Researcher: The target is a Dabb family protein from Saccharopolyspora: MKHRVHPQDGEVLMTLQHVVAFRFGNEPTDDQLAEMRAGIESLTTIGEARTIRFGPDLTGQRTRGYSHLLLMEFDDEQSLQRYQRDPVHQRFAAWIAAHDVTLLVFDYHLDDRTIIWPKD

The starting minibinder is: GFAFFFSSTPMRLFLEYKGVSPEEARAILEAAGYDVSEFEADEDDYEAFYRFAAAFVRAERELRRRAQ

The two are predicted to dock like this:
Amino acid sequence: MKHRVHPQDGEVLMTLQHVVAFRFGNEPTDDQLAEMRAGIESLTTIGEARTIRFGPDLTGQRTRGYSHLLLMEFDDEQSLQRYQRDPVHQRFAAWIAAHDVTLLVFDYHLDDRTIIWPKD
Amino acid sequence: GFAFFFSSTPMRLFLEYKGVSPEEARAILEAAGYDVSEFEADEDDYEAFYRFAAAFVRAERELRRRAQ
């Protein structure tokens, strides 16, 4: 069942949020960042993620050395698993493993229990 | 005979990105004490890939440490 809980137009969507933070072992070169961004863009061809967002941390505060964040939205755990097993994802994972990048990964459901609306 | 080690797609790509041939990778892992047969994996076993990649990086680090 797909629902997004939001007080607008009546659309309800329940999704799995796949959150990945990246910590580079050494300062990445501009070429390495370009390669990484191209790899992330290629993940759109898998067709499982609803959205993909990627970018650098703004403030550098309390980051524990993580500098970039990838946010992906999936229908459910099965969609995430198909994405993870796809050859395009395998290529990206191999690149990450070879370039001394540490990942922090967090998966959670976006639903009416995780959305906290401001009070009137 | 030689088995086809490190043959899954992500393992081959990892070694290409590292600039290391399969023969060099075997030598590095064996020198660090690994039995390379433990890295035999089906094409779609990406958990085996993650174990392989971690072991290789550890082996490189260990050999570098010994050379000091």
């Amino acid at each position: 069942m797909k629902h997004r809980v939001h007080p607008q137009d009546g659309e309800v969507l329940m999704t799995l949020q796949h959150v990945v933070a990246f910590r580079f072992g050494n300062e990445p070169t501009d070429d390495q960042l370009a390669e990484m961004r191209a790899g992330i863009e290629s993940l759109t061809t898998i067709g499982e993620a609803r959205t993909i967002r990627f970018g650098p941390d703004l403030t550098g505060q309390r980051t524990r050395g993580y500098s970039h964040l990838l946010l992906m939205e999936f229908d459910d755990e099965q969609s995430l698993q198909r994405y993870q097993r796809d050859p395009v994802h395998q290529r990206f994972a191999a690149w990450i493993a070879a370039h001394d990048v540490t990942l922090l990964v967090f998966d959670y459901h976006l639903d009416d229990r995780t959305i906290i609306w401001p009070k009137d | 005979g030689f088995a086809f080690f490190f043959s899954s797609t992500p393992m081959r790509l990892f070694l290409e990105y590292k600039g290391v041939s399969p023969e060099e990778a075997r030598a590095i892992l064996e020198a660090a004490g690994y039995d390379v047969s433990e890295f035999e994996a089906d094409e779609d076993d990406y958990e085996a890939f993650y174990r392989f990649a971690a072991a290789f990086v550890r082996a490189e680090r260990e050999l570098r440490r010994r050379a000091q």

Modeller: All structures and binding changes discussed here are predictions, not measurements.

Researcher: What does P10V/Y17D/Y50L do?

Modeller: Predicted affinity decreases. Binder Tyr17, in helix 1, lies against target Ala94, Trp95, Ala98 and His99. A short, charged aspartate probably covers that largely nonpolar patch poorly, but with three mutations and no reliable placement on the target, the cause is uncertain.

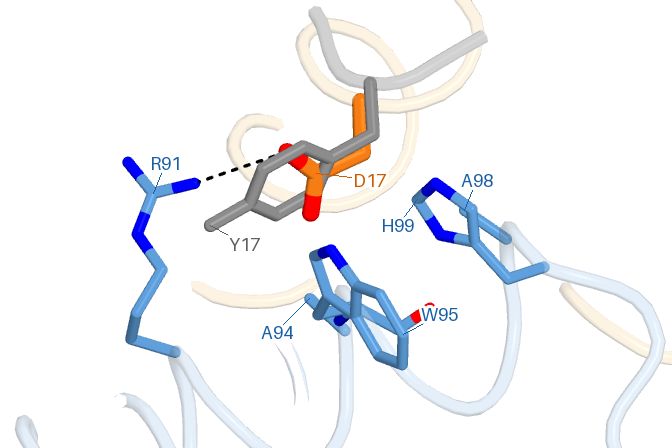
Y17D, old side chain gray and new orange, with target Arg91, Ala94, Trp95, Ala98 and His99 in blue. In every panel, a dashed line is a polar contact in that particular model; the discussion ignores those that don't recur across predictions.

Researcher: And Y17W/D44H?

Modeller: It scores below the starting design, still our incumbent. Tryptophan enlarges the binder's ring, while histidine replaces a loop aspartate that only grazes target Gln90. The variant's position is too uncertain to explain the loss.

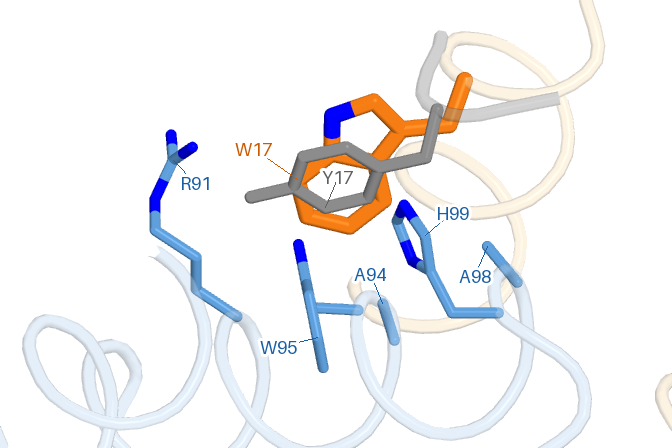
Y17W beside target Ala94, Trp95, Ala98 and His99.

Researcher: What about Y17H/K18P/Y46I?

Modeller: It comes out far behind in the prediction, without a dependable binding arrangement. Isoleucine cannot make binder Tyr46's hydrogen bond to target Gln84. Proline replaces a lysine resting on target Ala98 and may also distort helix 1.

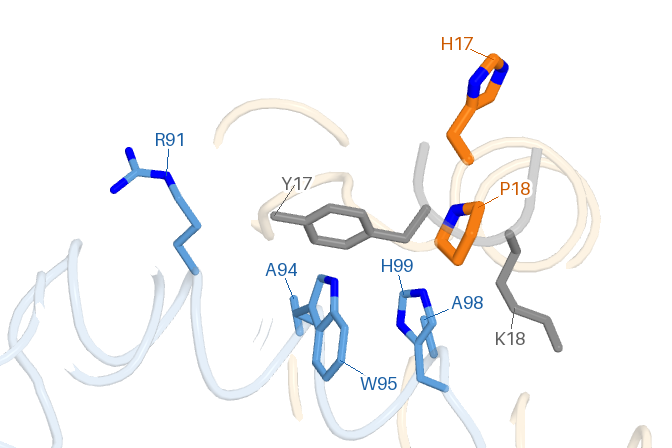
Y17H/K18P overlaid on the incumbent's pose, near target Trp95, Ala98 and His99.

Researcher: How does T9L/Y17W/Y46N fare?

Modeller: It scores about level, so the incumbent stays. Binder Trp17 keeps the tyrosine's partners and Leu9 reaches target Pro87, but Asn46 gives up target Gln84 and only brushes Arg85. Gain and loss may cancel.

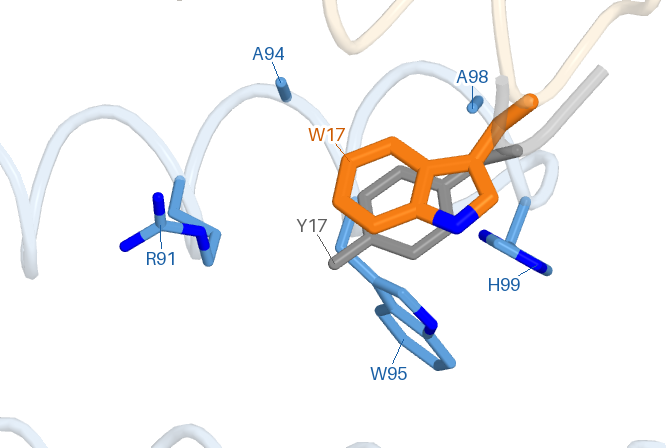
Y17W with target Arg91, Ala94, Trp95 and Ala98.

Researcher: What happens with P10L/Y17E?

Modeller: Predicted affinity increases greatly, making this the incumbent. Binder Leu10 sits against target Gln90, as proline does. Binder Glu17 loses target Ala94 but hydrogen-bonds to Trp95, despite the like charge of target Glu35 nearby, and binder Tyr46 adds contact with target Ala93. The new bond or leucine's helical preference could help; the two mutations aren't separated.

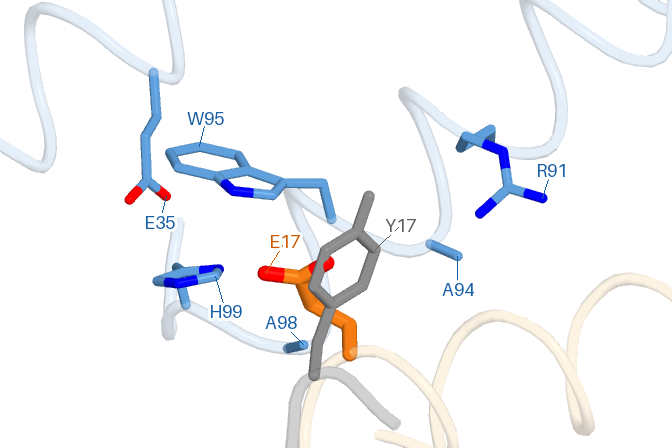
Y17E among target Glu35, Trp95, Ala98 and His99.

Researcher: And E16A/E17L/K18F?

Modeller: It is far inferior by the score and cannot be placed reliably. The nonpolar replacements can make neither binder Glu16's salt bridge to target Arg91 nor Glu17's bond to target Trp95, which may contribute.

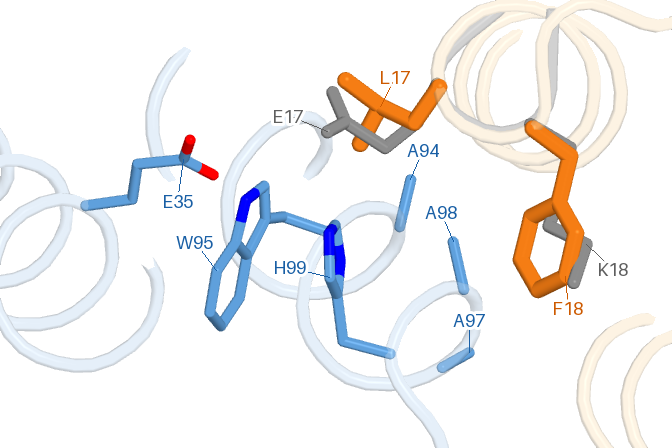
E17L/K18F overlaid on the incumbent's pose, near target Glu35, Trp95 and Ala98.

Researcher: What does D44Y do alone?

Modeller: It scores above the incumbent and replaces it. In the binder's loop, Asp44 hardly reaches target Gln90, whereas Tyr44 rests against target Arg85. A broad aromatic ring plausibly suits arginine's long chain and flat, charged end.

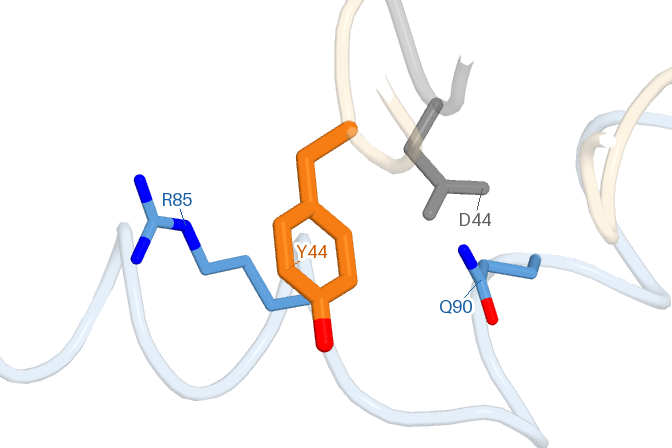
D44Y with target Arg85 and Gln90.

Researcher: How about E17F/K18F/Y46E?

Modeller: Predicted affinity decreases sharply. Both new phenylalanines touch the target, but binder Glu46, in helix 3, makes no lasting contact. The tyrosine it replaces hydrogen-bonds to target His89 and the Gln84 backbone, while fitting against both residues and Ala93. Losing that anchor is a likely cause, though not isolated.

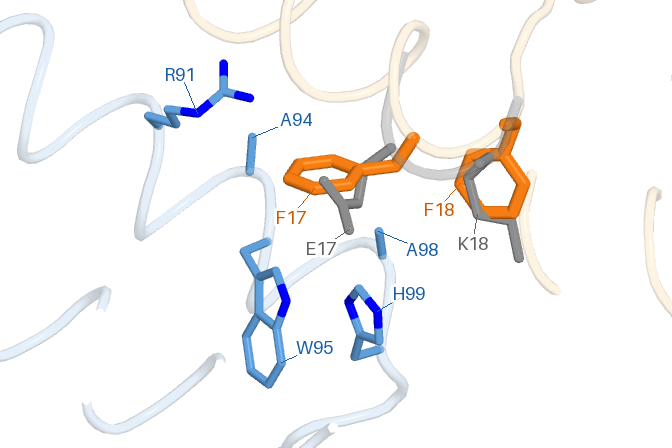
E17F/K18F beside target Ala94, Trp95, Ala98 and His99.

Researcher: And E17F/S37E?

Modeller: Predicted affinity is essentially unchanged, and neither mutation is kept. Binder Phe17 lies against target Arg91, Ala94 and Trp95, perhaps offsetting the lost hydrogen bond through nonpolar contact and less repulsion from target Glu35. Binder loop position 37 has no stable partner either way.

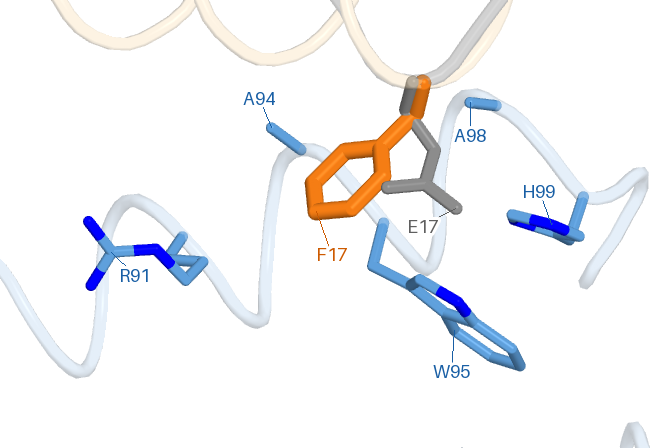
E17F with target Arg91, Ala94 and Trp95.

Researcher: What about E17F/K18R/V57L?

Modeller: This variant comes out ahead in the prediction and becomes the incumbent. Binder Phe17 again meets target Arg91, Ala94 and Trp95. Binder Arg18 adds a hydrogen bond to target Ala98's backbone, and Leu57 in helix 3 reaches target Asp100, which the shorter valine doesn't hold. Since E17F/S37E is neutral, K18R, V57L or both probably contribute.

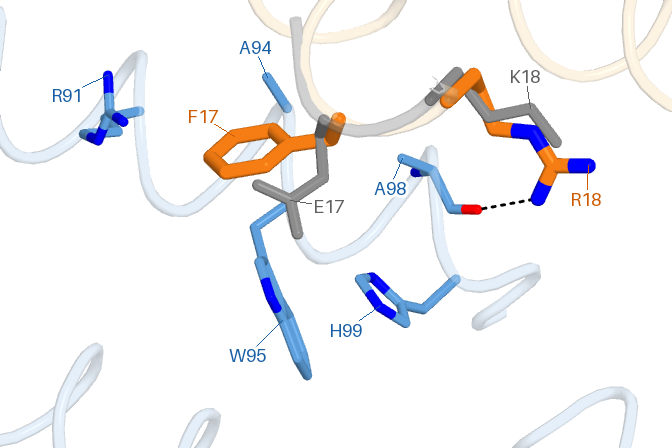
E17F/K18R with target Arg91, Ala94, Trp95 and Ala98.

Researcher: How does E16L/Y50F fare?

Modeller: It scores far below the incumbent, with no trustworthy placement. Beforehand, binder Glu16 only skims target Arg91, and binder Tyr50 skims target Ala93 and Leu103. A charge and a hydroxyl disappear, but such light contacts don't explain so large a loss.

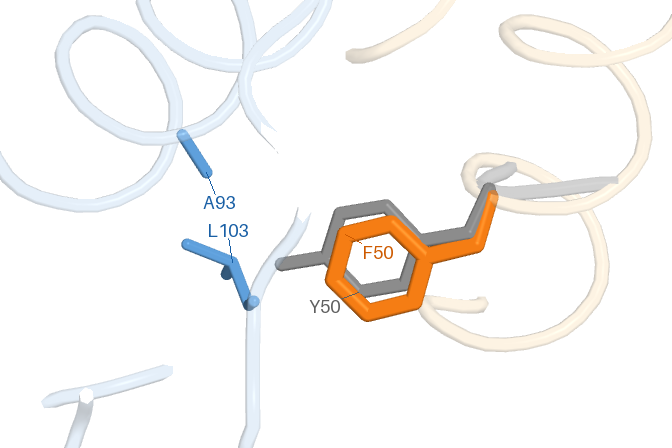
Y50F overlaid on the incumbent's pose, near target Ala93 and Leu103.

Researcher: And F14R/R61E?

Modeller: Predicted affinity decreases steeply, and the binding geometry becomes uncertain. Binder Phe14, in helix 1, covers target Ala97 and Ala98, whose methyl groups probably suit a charged arginine poorly. R61E may also put a negative charge near target Asp100.

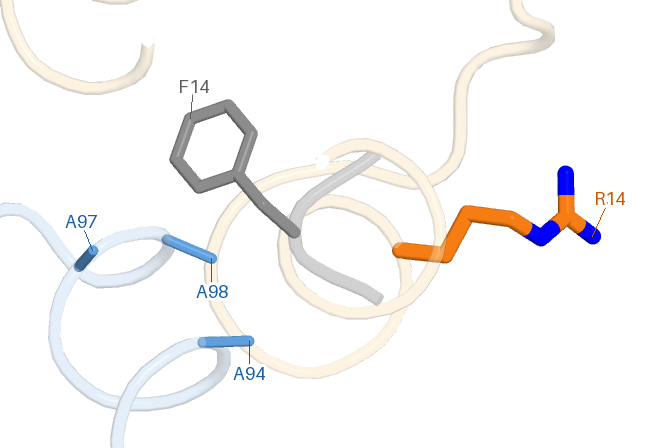
F14R overlaid on the incumbent's pose, near target Ala94, Ala97 and Ala98.

Researcher: What does F14Y do alone?

Modeller: By the score, it is far inferior. Binder Tyr14 still covers both alanines, but Arg18 loses its bond to target Ala98's backbone and Leu57 loses target Asp100. The added hydroxyl seems poorly accommodated, disturbing neighbouring contacts.

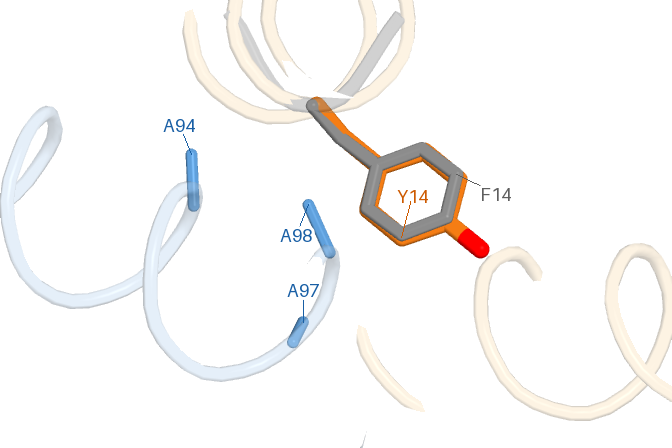
F14Y beside target Ala94, Ala97 and Ala98.

Researcher: What about E43R/L57M?

Modeller: It comes out well behind in the prediction, a large loss. Binder Met57 merely brushes target Ala97, Ala98 and Asp100, and loop position 43 loses its faint contact with target Gln90. Flexible methionine may seat less firmly than leucine, though the charge reversal could matter too.

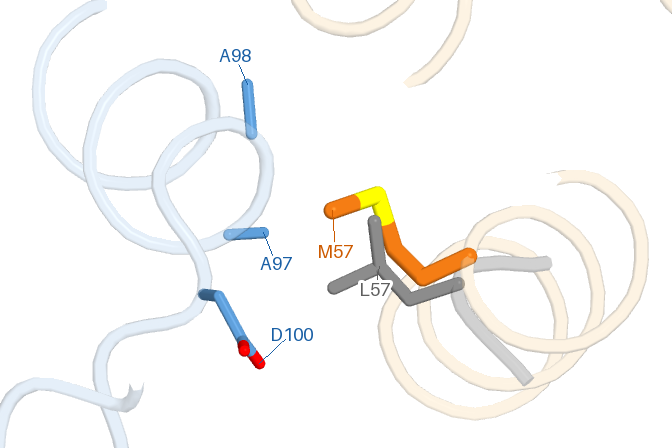
L57M with target Ala97, Ala98 and Asp100.

Researcher: And L10V/E16Q/Y46S?

Modeller: That scores far below the incumbent. The binder shifts, none of the new residues holds a contact, and its Thr9 and Leu57 leave target Gln90 and Asp100, respectively. Serine is probably too short to bridge target Gln84 and His89, although the other mutations may share responsibility.

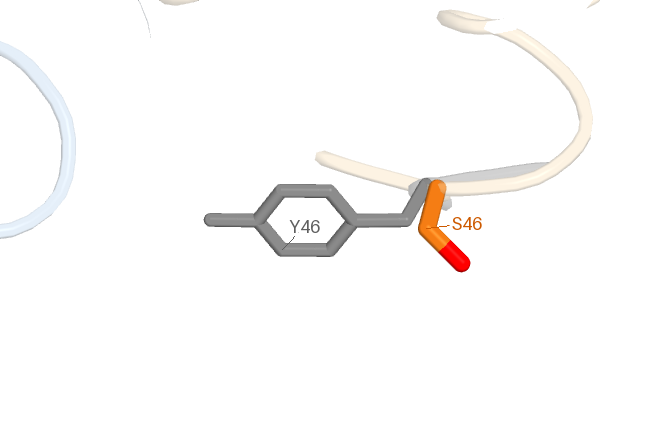
Y46S with the old binder overlaid on the new pose and no target residue close enough to draw.

Researcher: How does E43H fare?

Modeller: Predicted affinity decreases. Either side chain in this binder loop only grazes target Gln90, so the contacts offer no explanation. Both replacements of Glu43 remove a negative charge, which might matter.

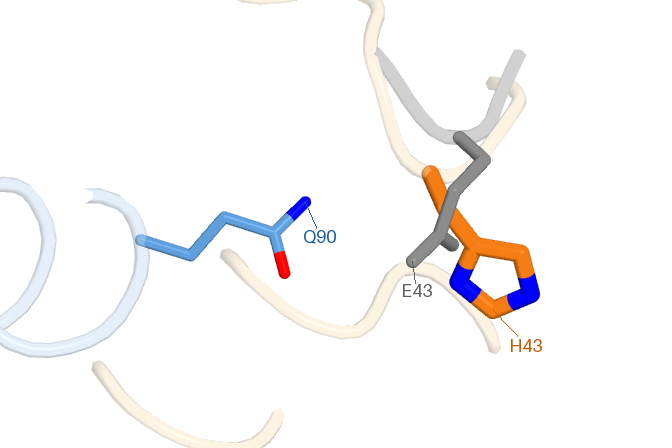
E43H near target Gln90.

Researcher: And L57Q?

Modeller: It is inferior by the score. Binder Gln57 hydrogen-bonds to target Asp100 and the Ala97 backbone, and binder Arg18 gains a salt bridge to Asp100. Polar groups must shed water to pair up, so these bonds may not repay the loss of leucine's packing.

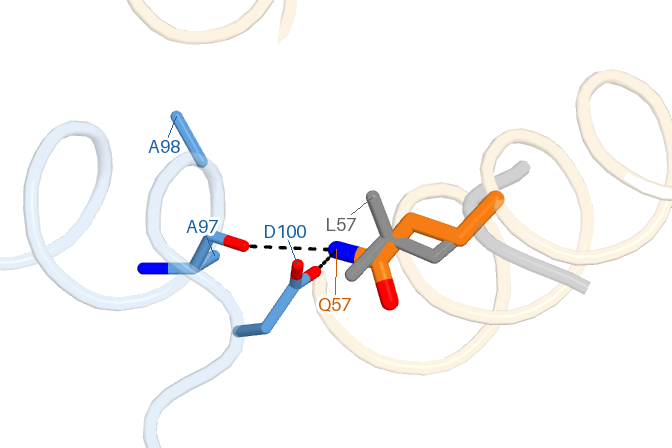
L57Q with target Ala97, Ala98 and Asp100.

Researcher: Which design is best overall?

Modeller: The incumbent carrying P10L/Y17F/K18R/D44Y/V57L scores far above the start and has a confidently predicted interface: GFAFFFSSTLMRLFLEFRGVSPEEARAILEAAGYDVSEFEADEYDYEAFYRFAAAFLRAERELRRRAQ

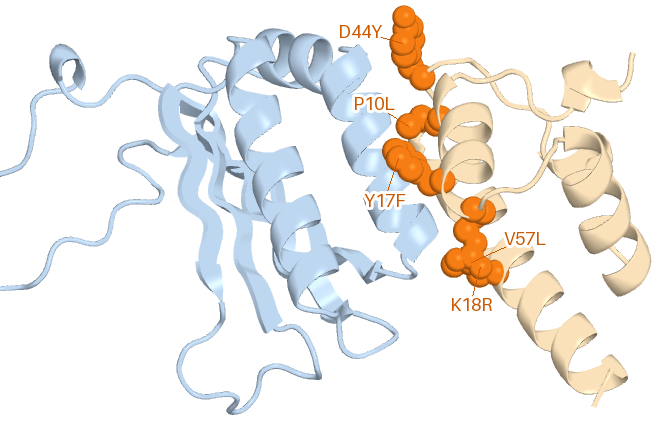
The final complex, target pale blue and binder pale orange, with side chains differing from the start as orange spheres.

Researcher: What does this target want from a binder?

Modeller: The predictions favor largely nonpolar coverage of the target helix from Gln90 to Ala98. Binder Thr9 and Leu10 meet Gln90, Leu13 meets Arg91, Phe14 covers Ala97 and Ala98, and Phe49 covers Ala94 and Ala97. Binder position 17 can carry a large aromatic ring or a glutamate bonded to target Trp95.

Around that core, they favor binder Tyr46 bonding to target Gln84 and His89, Tyr44 against target Arg85, Arg18 reaching target Ala98's backbone, and Leu57 against target Asp100.

They disfavor a hydroxyl on binder Phe14, glutamine at 57 and histidine at 43. Less certainly, since other mutations accompany them, they disfavor proline at 18 and replacing Glu16, Tyr46 or Tyr50. Extra hydrogen bonds in place of close packing need not raise predicted affinity.